User: The target is human probable inactive ribonuclease-like protein 12, and the binder is an antibody Fv.

Target: EAVMSTLEHLHVDYPQNDVPVPARYCNHMIIQRVIREPDHTCKKEHVFIHERPRKINGICISPKKVACQNLSAIFCFQSETKFKMTVCQLIEGTRYPACRYHYSPTEGFVLVTCDDLRPDSFLGYVK

Starting design: VH: QVQLVQSGAEVKKPGASVKVSCKAFGYTRTDYFIHWVRQAPGQGLEWVGWIILSDGRTNYAQKFQGRVTMTRDTSISTAYMELSRLRSDDTAVYYCARLRQSPTDTDIWGQGTMVTVSS VL: DIQMTQSPSSVSASVGDRVTIACRASESISIFLNWYQQRPGKAPQLLIYAASNLESGVPSRFSGSGSGTDFTLTINSLQPEDFATYYCQQDQIYPYTFGGGTKLEIK

Predicted structure:
């Protein structure tokens, strides 16, 4: 049985799940992937990346490091190309699973931390 | 614990090749960079390149492109750096290292391998 | 390639002194500047990463500062074991490049 990395489980949806009502993609995926804060409150923003795990794993070989602005003085690795993604932003609800999200498809450069060559944590994206 | 041990000193004539080994102990994984850095006597440090132990991908400094070849044998957790067409100015200590990639990492350096190129 | 210029090339100091070493990059390297200590016959040892972060086990008398192109290593209250050569190194982009070194000698 293959075990998905935490980053893949939380943030990777490839190929993109084809939900019956596209505007409800975020609500569906948040429940399917059990996306919530540790205290079981609704997470305010979550990103699903629509890209092959191989390309995501390749981010850690980037030739240039970038500074992580909103984290401890940790450097990150940025993807060389923009990846397709969906940004889910909380619009209503306090406690999981009663959370409603705004669906925003977009593209951006993905920022991760790396444990050697393995992407470790998703840190955000840059348009 | 985690340690990099390099092969012994080498004496070579100009035009020859040298192959330095770097064996990793205390690792259970092979998906990391092994960097190579050299230091001529009385001089500073110079990055040569890296190899990814698990799949053999490499990146060489332009200065060494065409003369350096990095290889590995994952069955014994060992990386190799071969430098060809040696010149007297290739005389240096050659280090292998696993360099910090995250705040929870640390640097690990081999002990160095002296390569002397003389007529 | 990013050139790293270190100054001074050598300094004589006494135990207890405060020493400052400068490093300048030929173009911005953001915070991606490391400081290494090297004792004779030994491999370099990382002291400071990402301009100002102390490596585990490094005494607090070492500190680093700077961003962009200008960086500083400071050693407060020198100890006998601090007499060594110090190198700055950028690791923002390949090829990684080092400063020419600063030899710290006992007066």
């Amino acid at each position: 049985e293959a075990v998905m990395s935490t980053l893949e489980h939380l943030h990777v949806d490839y190929p993109q799940n084809d939900v019956p009502v596209p505007a409800r993609y975020c609500n569906h995926m948040i429940i399917q992937r059990v996306i919530r804060e540790p205290d079981h409150t609704c997470k305010k923003e979550h990103v699903f990346i629509h890209e092959r795990p191989r390309k995501i794993n390749g981010i850690c070989i980037s030739p240039k490091k970038v500074a992580c602005q909103n984290l401890s003085a940790i450097f990150c690795f940025q993807s060389e190309t923009k990846f397709k993604m969906t940004v889910c932003q909380l619009i209503e609800g306090t406690r999981y699973p009663a959370c409603r999200y705004h669906y925003s498809p977009t593209e951006g450069f993905v920022l991760v931390t790396c444990d050697d060559l393995r992407p470790d944590s998703f840190l955000g994206y840059v348009k | 614990q985690v340690q990099l041990v390099q092969s012994g000193a080498e004496v070579k004539k100009p035009g020859a090749s040298v192959k330095v080994s770097c064996k990793a102990f205390g690792y259970t994984r092979t998906d990391y960079f092994i960097h190579w850095v050299r230091q001529a006597p009385g001089q500073g440090l110079e990055w040569v390149g890296w190899i990814i132990l698990s799949d053999g991908r490499t990146n060489y400094a332009q200065k060494f492109q065409g003369r350096v070849t990095m290889t590995r044998d994952t069955s014994i957790s060992t990386a190799y750096m071969e430098l060809s067409r040696l010149r007297s100015d290739d005389t240096a200590v050659y280090y292998c290292a696993r360099l910090r990639q995250s705040p929870t990492d640390t640097d690990i350096w081999g002990q160095g391998t002296m390569v002397t190129v003389s007529s | 390639d990013i050139q790293m210029t270190q100054s001074p090339s050598s300094v004589s100091a006494s135990v207890g002194d405060r020493v400052t070493i400068a490093c300048r990059a030929s173009e911005s390297i953001s915070i991606f500047l490391n400081w290494y200590q090297q004792r004779p016959g030994k491999a370099p040892q990382l002291l400071i990463y990402a301009a100002s972060n102390l490596e585990s086990g490094v005494p607090s008398r070492f500190s680093g500062s700077g961003s962009g192109t200008d960086f500083t290593l400071t050693i407060n209250s020198l100890q006998p074991e601090d007499f060594a050569t110090y190198y700055c190194q950028q690791d923002q982009i390949y090829p990684y490049t080092f400063g020419g070194g600063t030899k710290l000698e006992i007066k």

What is the site like?

Reply: It combines hydrophobic side chains (I61, V66, I74, F75, F77, L117) with basic K64, K65 and R118 and acidic D115 and D116. Target residues have no prefix; H: and L: mark the antibody's heavy and light chains, each numbered sequentially. All structures and binding changes here are computed predictions, not observations.

User: What happens with H:F33L, H:P103E and L:P95N?

Reply: H:F33 rests against I61 and L117, H:P103 meets I74, and L:P95 has no stable partner. This mutant ranks level with the start, which remains the working design. H:L33 loses its contacts, while H:E103 hydrogen-bonds to the I74 backbone, so loss and gain may cancel.

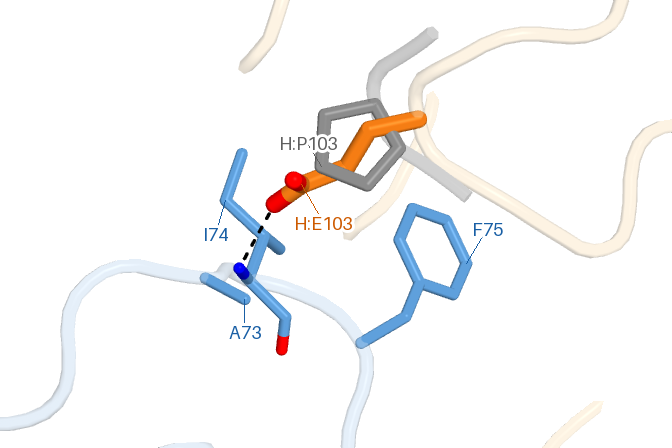
H:P103E beside A73, I74 and F75, with the old side chain gray, the new one orange and the target blue. These views use one predicted model apiece and draw its polar contacts as dashes; the text goes by what most predictions agree on, which may be fewer bonds.

User: And H:D31W, H:R57L and L:S30M?

Reply: H:D31 forms a salt bridge with R118, while H:R57 grazes I61 and L:S30 grazes A67. The mutant underperforms in silico and is dropped. It has no reliable modelled structure, but losing the acid facing R118 is a plausible cost.

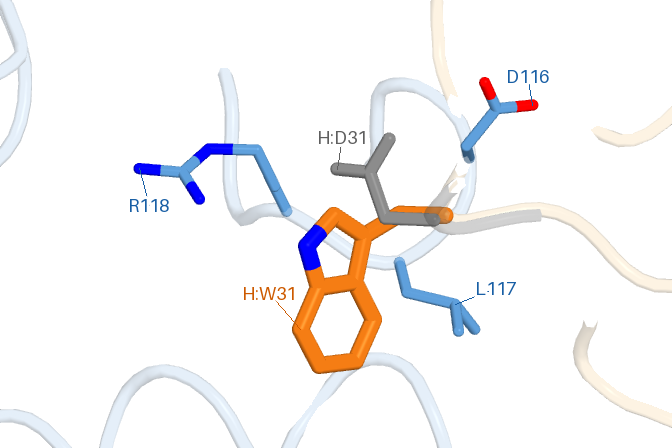
H:D31W near D116, L117 and R118.

User: What about H:R98Y, L:S30V and L:F32I?

Reply: H:R98 pairs with D116, L:S30 brushes A67, and L:F32 lies across K65, V66, A67 and F75. The set ranks far worse and is discarded. Its placement is uncertain, though removing both a salt bridge and a broad aromatic contact could explain the fall.

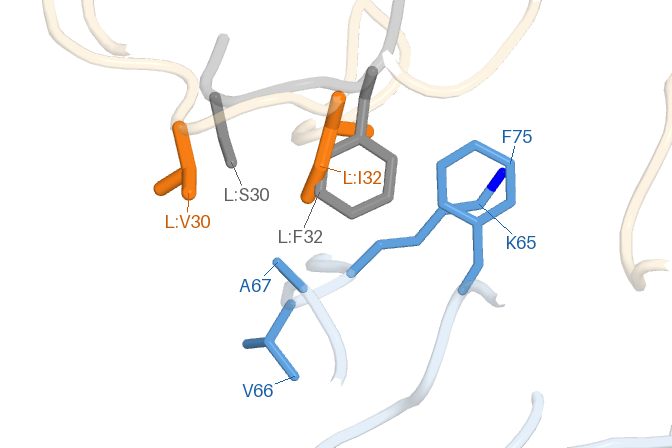
L:F32I and L:S30V with K65, V66, A67 and F75.

User: How do H:L99F, L:F32V and L:Q92N fare?

Reply: H:L99 makes no lasting contact, L:F32 covers the patch around V66, and L:Q92 touches K64 and bonds backbone to backbone with K65. Together the edits are predicted to be harmful, so the start stays. No dependable arrangement emerges; valine may be too short for that patch.

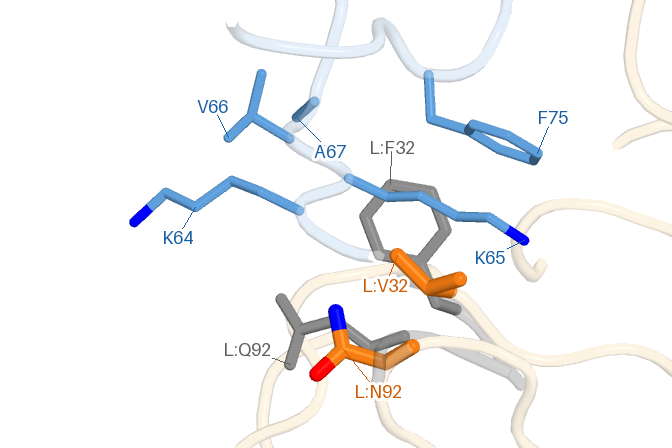
L:F32V and L:Q92N alongside K64, K65, V66 and F75.

User: What do H:Q101G and L:N53H do?

Reply: H:Q101 only skims K65, F75, F77, C114 and D116, and L:N53 has no regular partner. This mutant ranks better and becomes the working design. H:G101 makes a backbone hydrogen bond with D116, while L:H53 and L:Y49 settle against I74. Glycine may let the loop approach more closely, but either edit could be responsible.

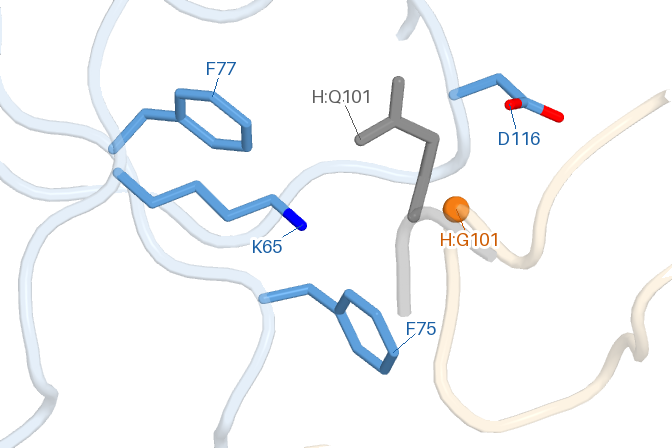
H:Q101G among K65, F75, F77 and D116.

User: And L:H53I with L:Y94M?

Reply: L:H53 leans on I74, and L:Y94 on P63. The pair is predicted to be harmless but brings no gain, so it is not kept. L:I53 shifts to A73, and L:M94 bonds to P63 through the backbone, apparently trading comparable contacts.

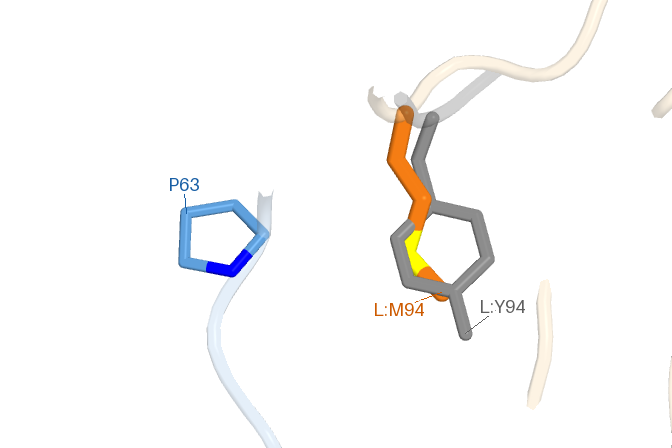
L:Y94M next to P63.

User: What comes of H:P103Y, H:D105P and L:F32A?

Reply: H:P103 now touches F75, H:D105 sits near the like charges of D115 and D116, and L:F32 spans K65 to A67. The mutant underperforms badly in silico and is dropped. With no trustworthy structure, the reasons are guesses: alanine removes most of a contact surface, and moving a proline may distort the heavy chain's third loop.

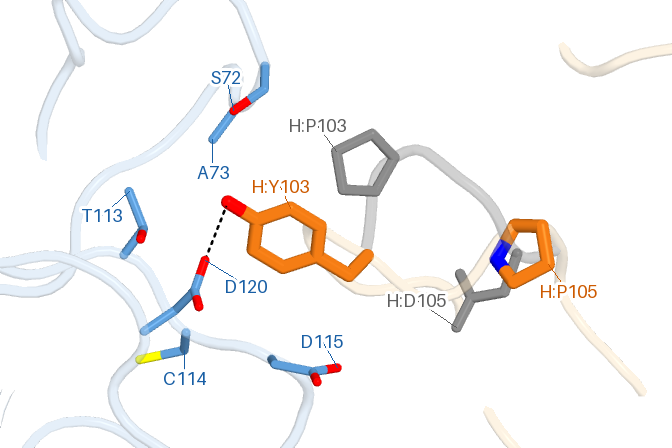
H:P103Y and H:D105P near S72, A73, D115 and D120, with the old binder overlaid on the new pose.

User: What about just H:F33L and H:P103E?

Reply: Here H:F33 contacts L117 and H:P103 contacts F75. The ranking is essentially unchanged, and the working design stands. Again H:E103 bonds to the I74 backbone while H:L33 loses touch, possibly offsetting each other. H:R29 also switches its salt bridge from D115 to D116.

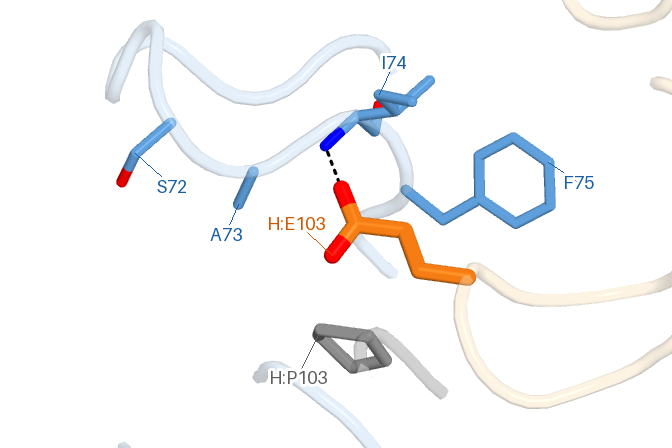
H:P103E with S72, A73, I74 and F75.

User: And H:Y32R, H:R98E and L:Q92E?

Reply: H:Y32 lies against D116, H:R98 pairs with its charge, and L:Q92 engages K64 and K65. This set ranks worse and is left behind. New salt bridges join H:R32 to D116 and L:E92 to K64, but H:E98 puts an acid beside D116. That reversal likely outweighs the gains.

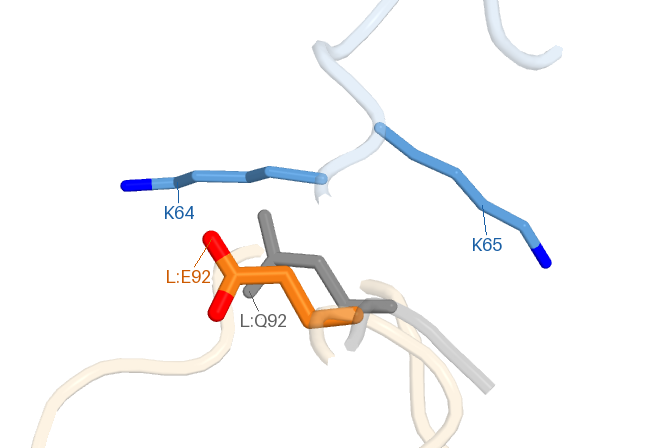
L:Q92E beside K64 and K65.

User: Suppose H:F33L and H:P103E come with H:G101Q?

Reply: H:F33 meets L117, H:P103 meets F75, and H:G101 holds the D116 backbone. The mutant probably ranks worse and is not adopted. H:Q101 reaches F77 and still bonds to D116, but the salt bridge from H:D31 to R118 disappears. Since the other two edits were neutral together, glutamine is the likely liability.

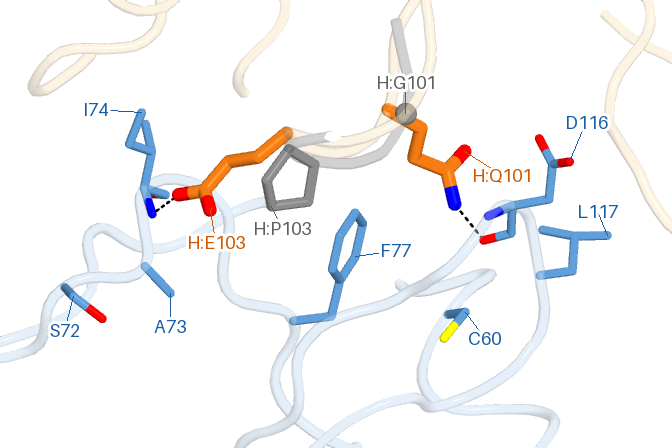
H:G101Q and H:P103E near A73, I74, F77 and D116.

User: How about H:F33L, H:S54D and H:G101M?

Reply: H:F33 and H:G101 have those same contacts with L117 and D116, while H:S54 has no consistent partner. This mutant outperforms the working design in silico and replaces it. H:M101 nestles against F77 and D116, H:L33 keeps L117, and H:D54 stays unengaged. New hydrogen bonds link H:Y27 to D116 and H:D31 to L117. Flexible, nonpolar methionine may suit the F77 ring, although its share is not isolated.

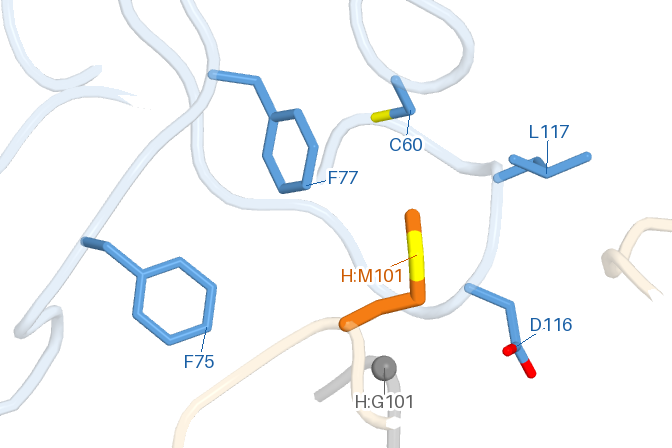
H:G101M amid C60, F75, F77, D116 and L117.

User: What follows from H:M101R, L:F32L and L:Q92N?

Reply: H:M101 touches F77 and D116, L:F32 covers K65, V66 and F75, and L:Q92 now just brushes P63 to K65. The result is a tie in silico, so nothing carries forward. H:R101 retains methionine's partners and bonds to the C60 and D116 backbones, while L:L32 retains phenylalanine's. Both seem adequate substitutes.

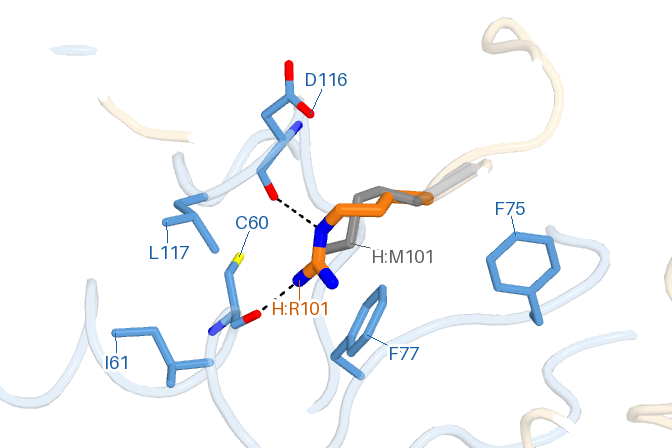
H:M101R near C60, F77 and D116.

User: And H:L99F, H:P103E and L:F32L?

Reply: H:L99 still lacks a partner, H:P103 rests on I74 and F75, and L:F32 on K65, V66 and F75. The combination is predicted to be helpful and becomes the working design. H:E103 touches A73 and bonds to the I74 backbone, L:L32 keeps K65 and V66, and H:F99 makes no persistent contact. The new bond may help, but it also appears in mutants that gain nothing, so contacts do not fully explain this result.

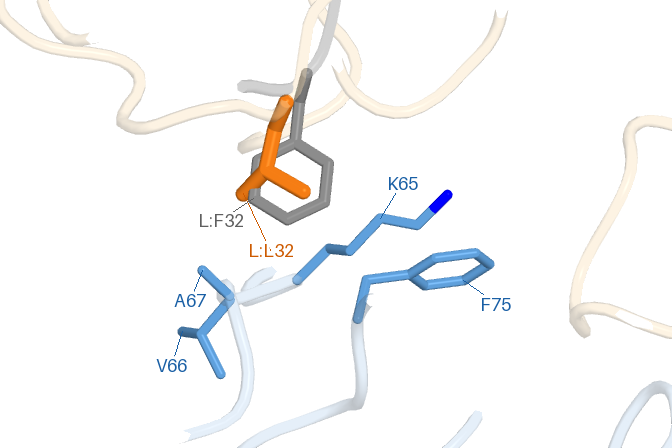
L:F32L facing K65, V66, A67 and F75.

User: What about H:L33R, H:M101R and L:H53N?

Reply: H:L33 sits against L117, H:M101 against F77 and D116, and L:H53 against I74. The mutant ranks worse and is set aside. H:R101 and L:N53 keep those partners, but H:R33 leaves L117 for the I61 backbone, and neighbouring H:D31 and H:Y32 lose contacts. Arginine at H:101 was tolerated earlier, so suspicion falls on placing a charge by hydrophobic L117.

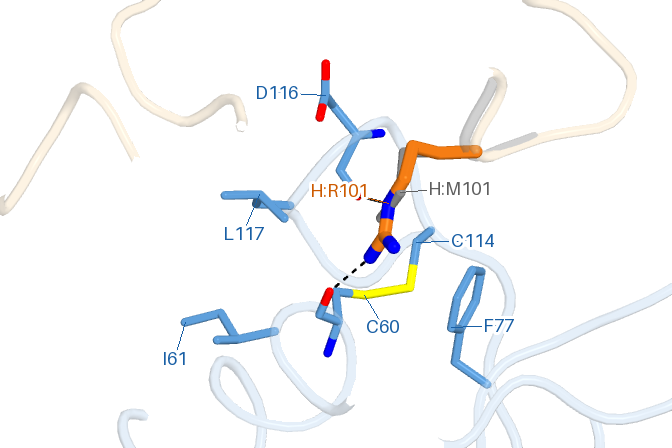
H:M101R with C60, I61, F77 and D116.

User: How do H:R100M, L:S30W and L:Y94V do?

Reply: H:R100 lies on F75, L:S30 grazes A67, and L:Y94 presses on P63. These edits are predicted to be harmful and are not kept. H:M100 preserves the F75 contact, but L:W30 finds no stable partner and L:V94 scarcely reaches P63. Thinner packing there may contribute.

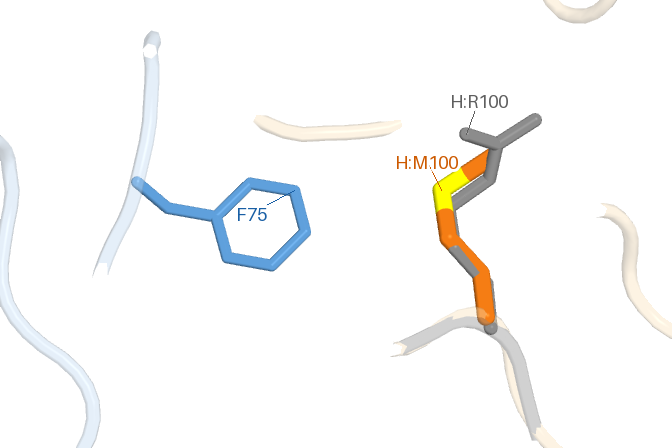
H:R100M beside F75.

User: Which design is best overall, and what does this target want?

Reply: The working design carrying H:F33L, H:S54D, H:L99F, H:Q101M, H:P103E, L:F32L and L:N53H. It ranks far better than the start, with a confidently predicted interface.

Final design: VH: QVQLVQSGAEVKKPGASVKVSCKAFGYTRTDYLIHWVRQAPGQGLEWVGWIILDDGRTNYAQKFQGRVTMTRDTSISTAYMELSRLRSDDTAVYYCARFRMSETDTDIWGQGTMVTVSS VL: DIQMTQSPSSVSASVGDRVTIACRASESISILLNWYQQRPGKAPQLLIYAASHLESGVPSRFSGSGSGTDFTLTINSLQPEDFATYYCQQDQIYPYTFGGGTKLEIK

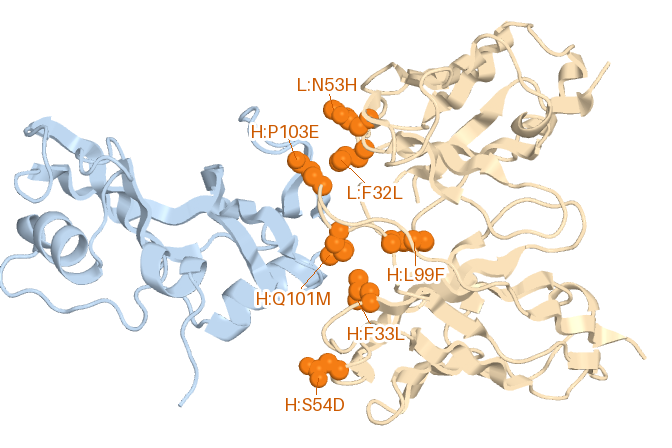
The whole final complex, with the target pale blue, the binder pale orange and changed side chains as orange spheres.

The predictions favor complementary charges: arginines at H:29 and H:98 for D115 and D116, and aspartates at H:31 and L:91 for R118 and K65. Tyrosines H:Y27 and H:Y32 also surround D116.

They favor nonpolar packing too: leucine or phenylalanine at H:33 by L117, H:I52 on I61 and L117, methionine at H:101 on F77, leucine or phenylalanine at L:32 over K65 and V66, and L:Y94 on P63. Around I74, the best design uses the rings of L:Y49 and L:H53, plus a hydrogen bond from H:E103.

They disfavor mutants that remove the charge at H:31 or H:98, put arginine at H:33, or place alanine, valine or isoleucine at L:32 or valine at L:94. Glutamine at H:101 is probably unfavorable as well. Because the edits come in groups, these preferences for single positions remain inferences.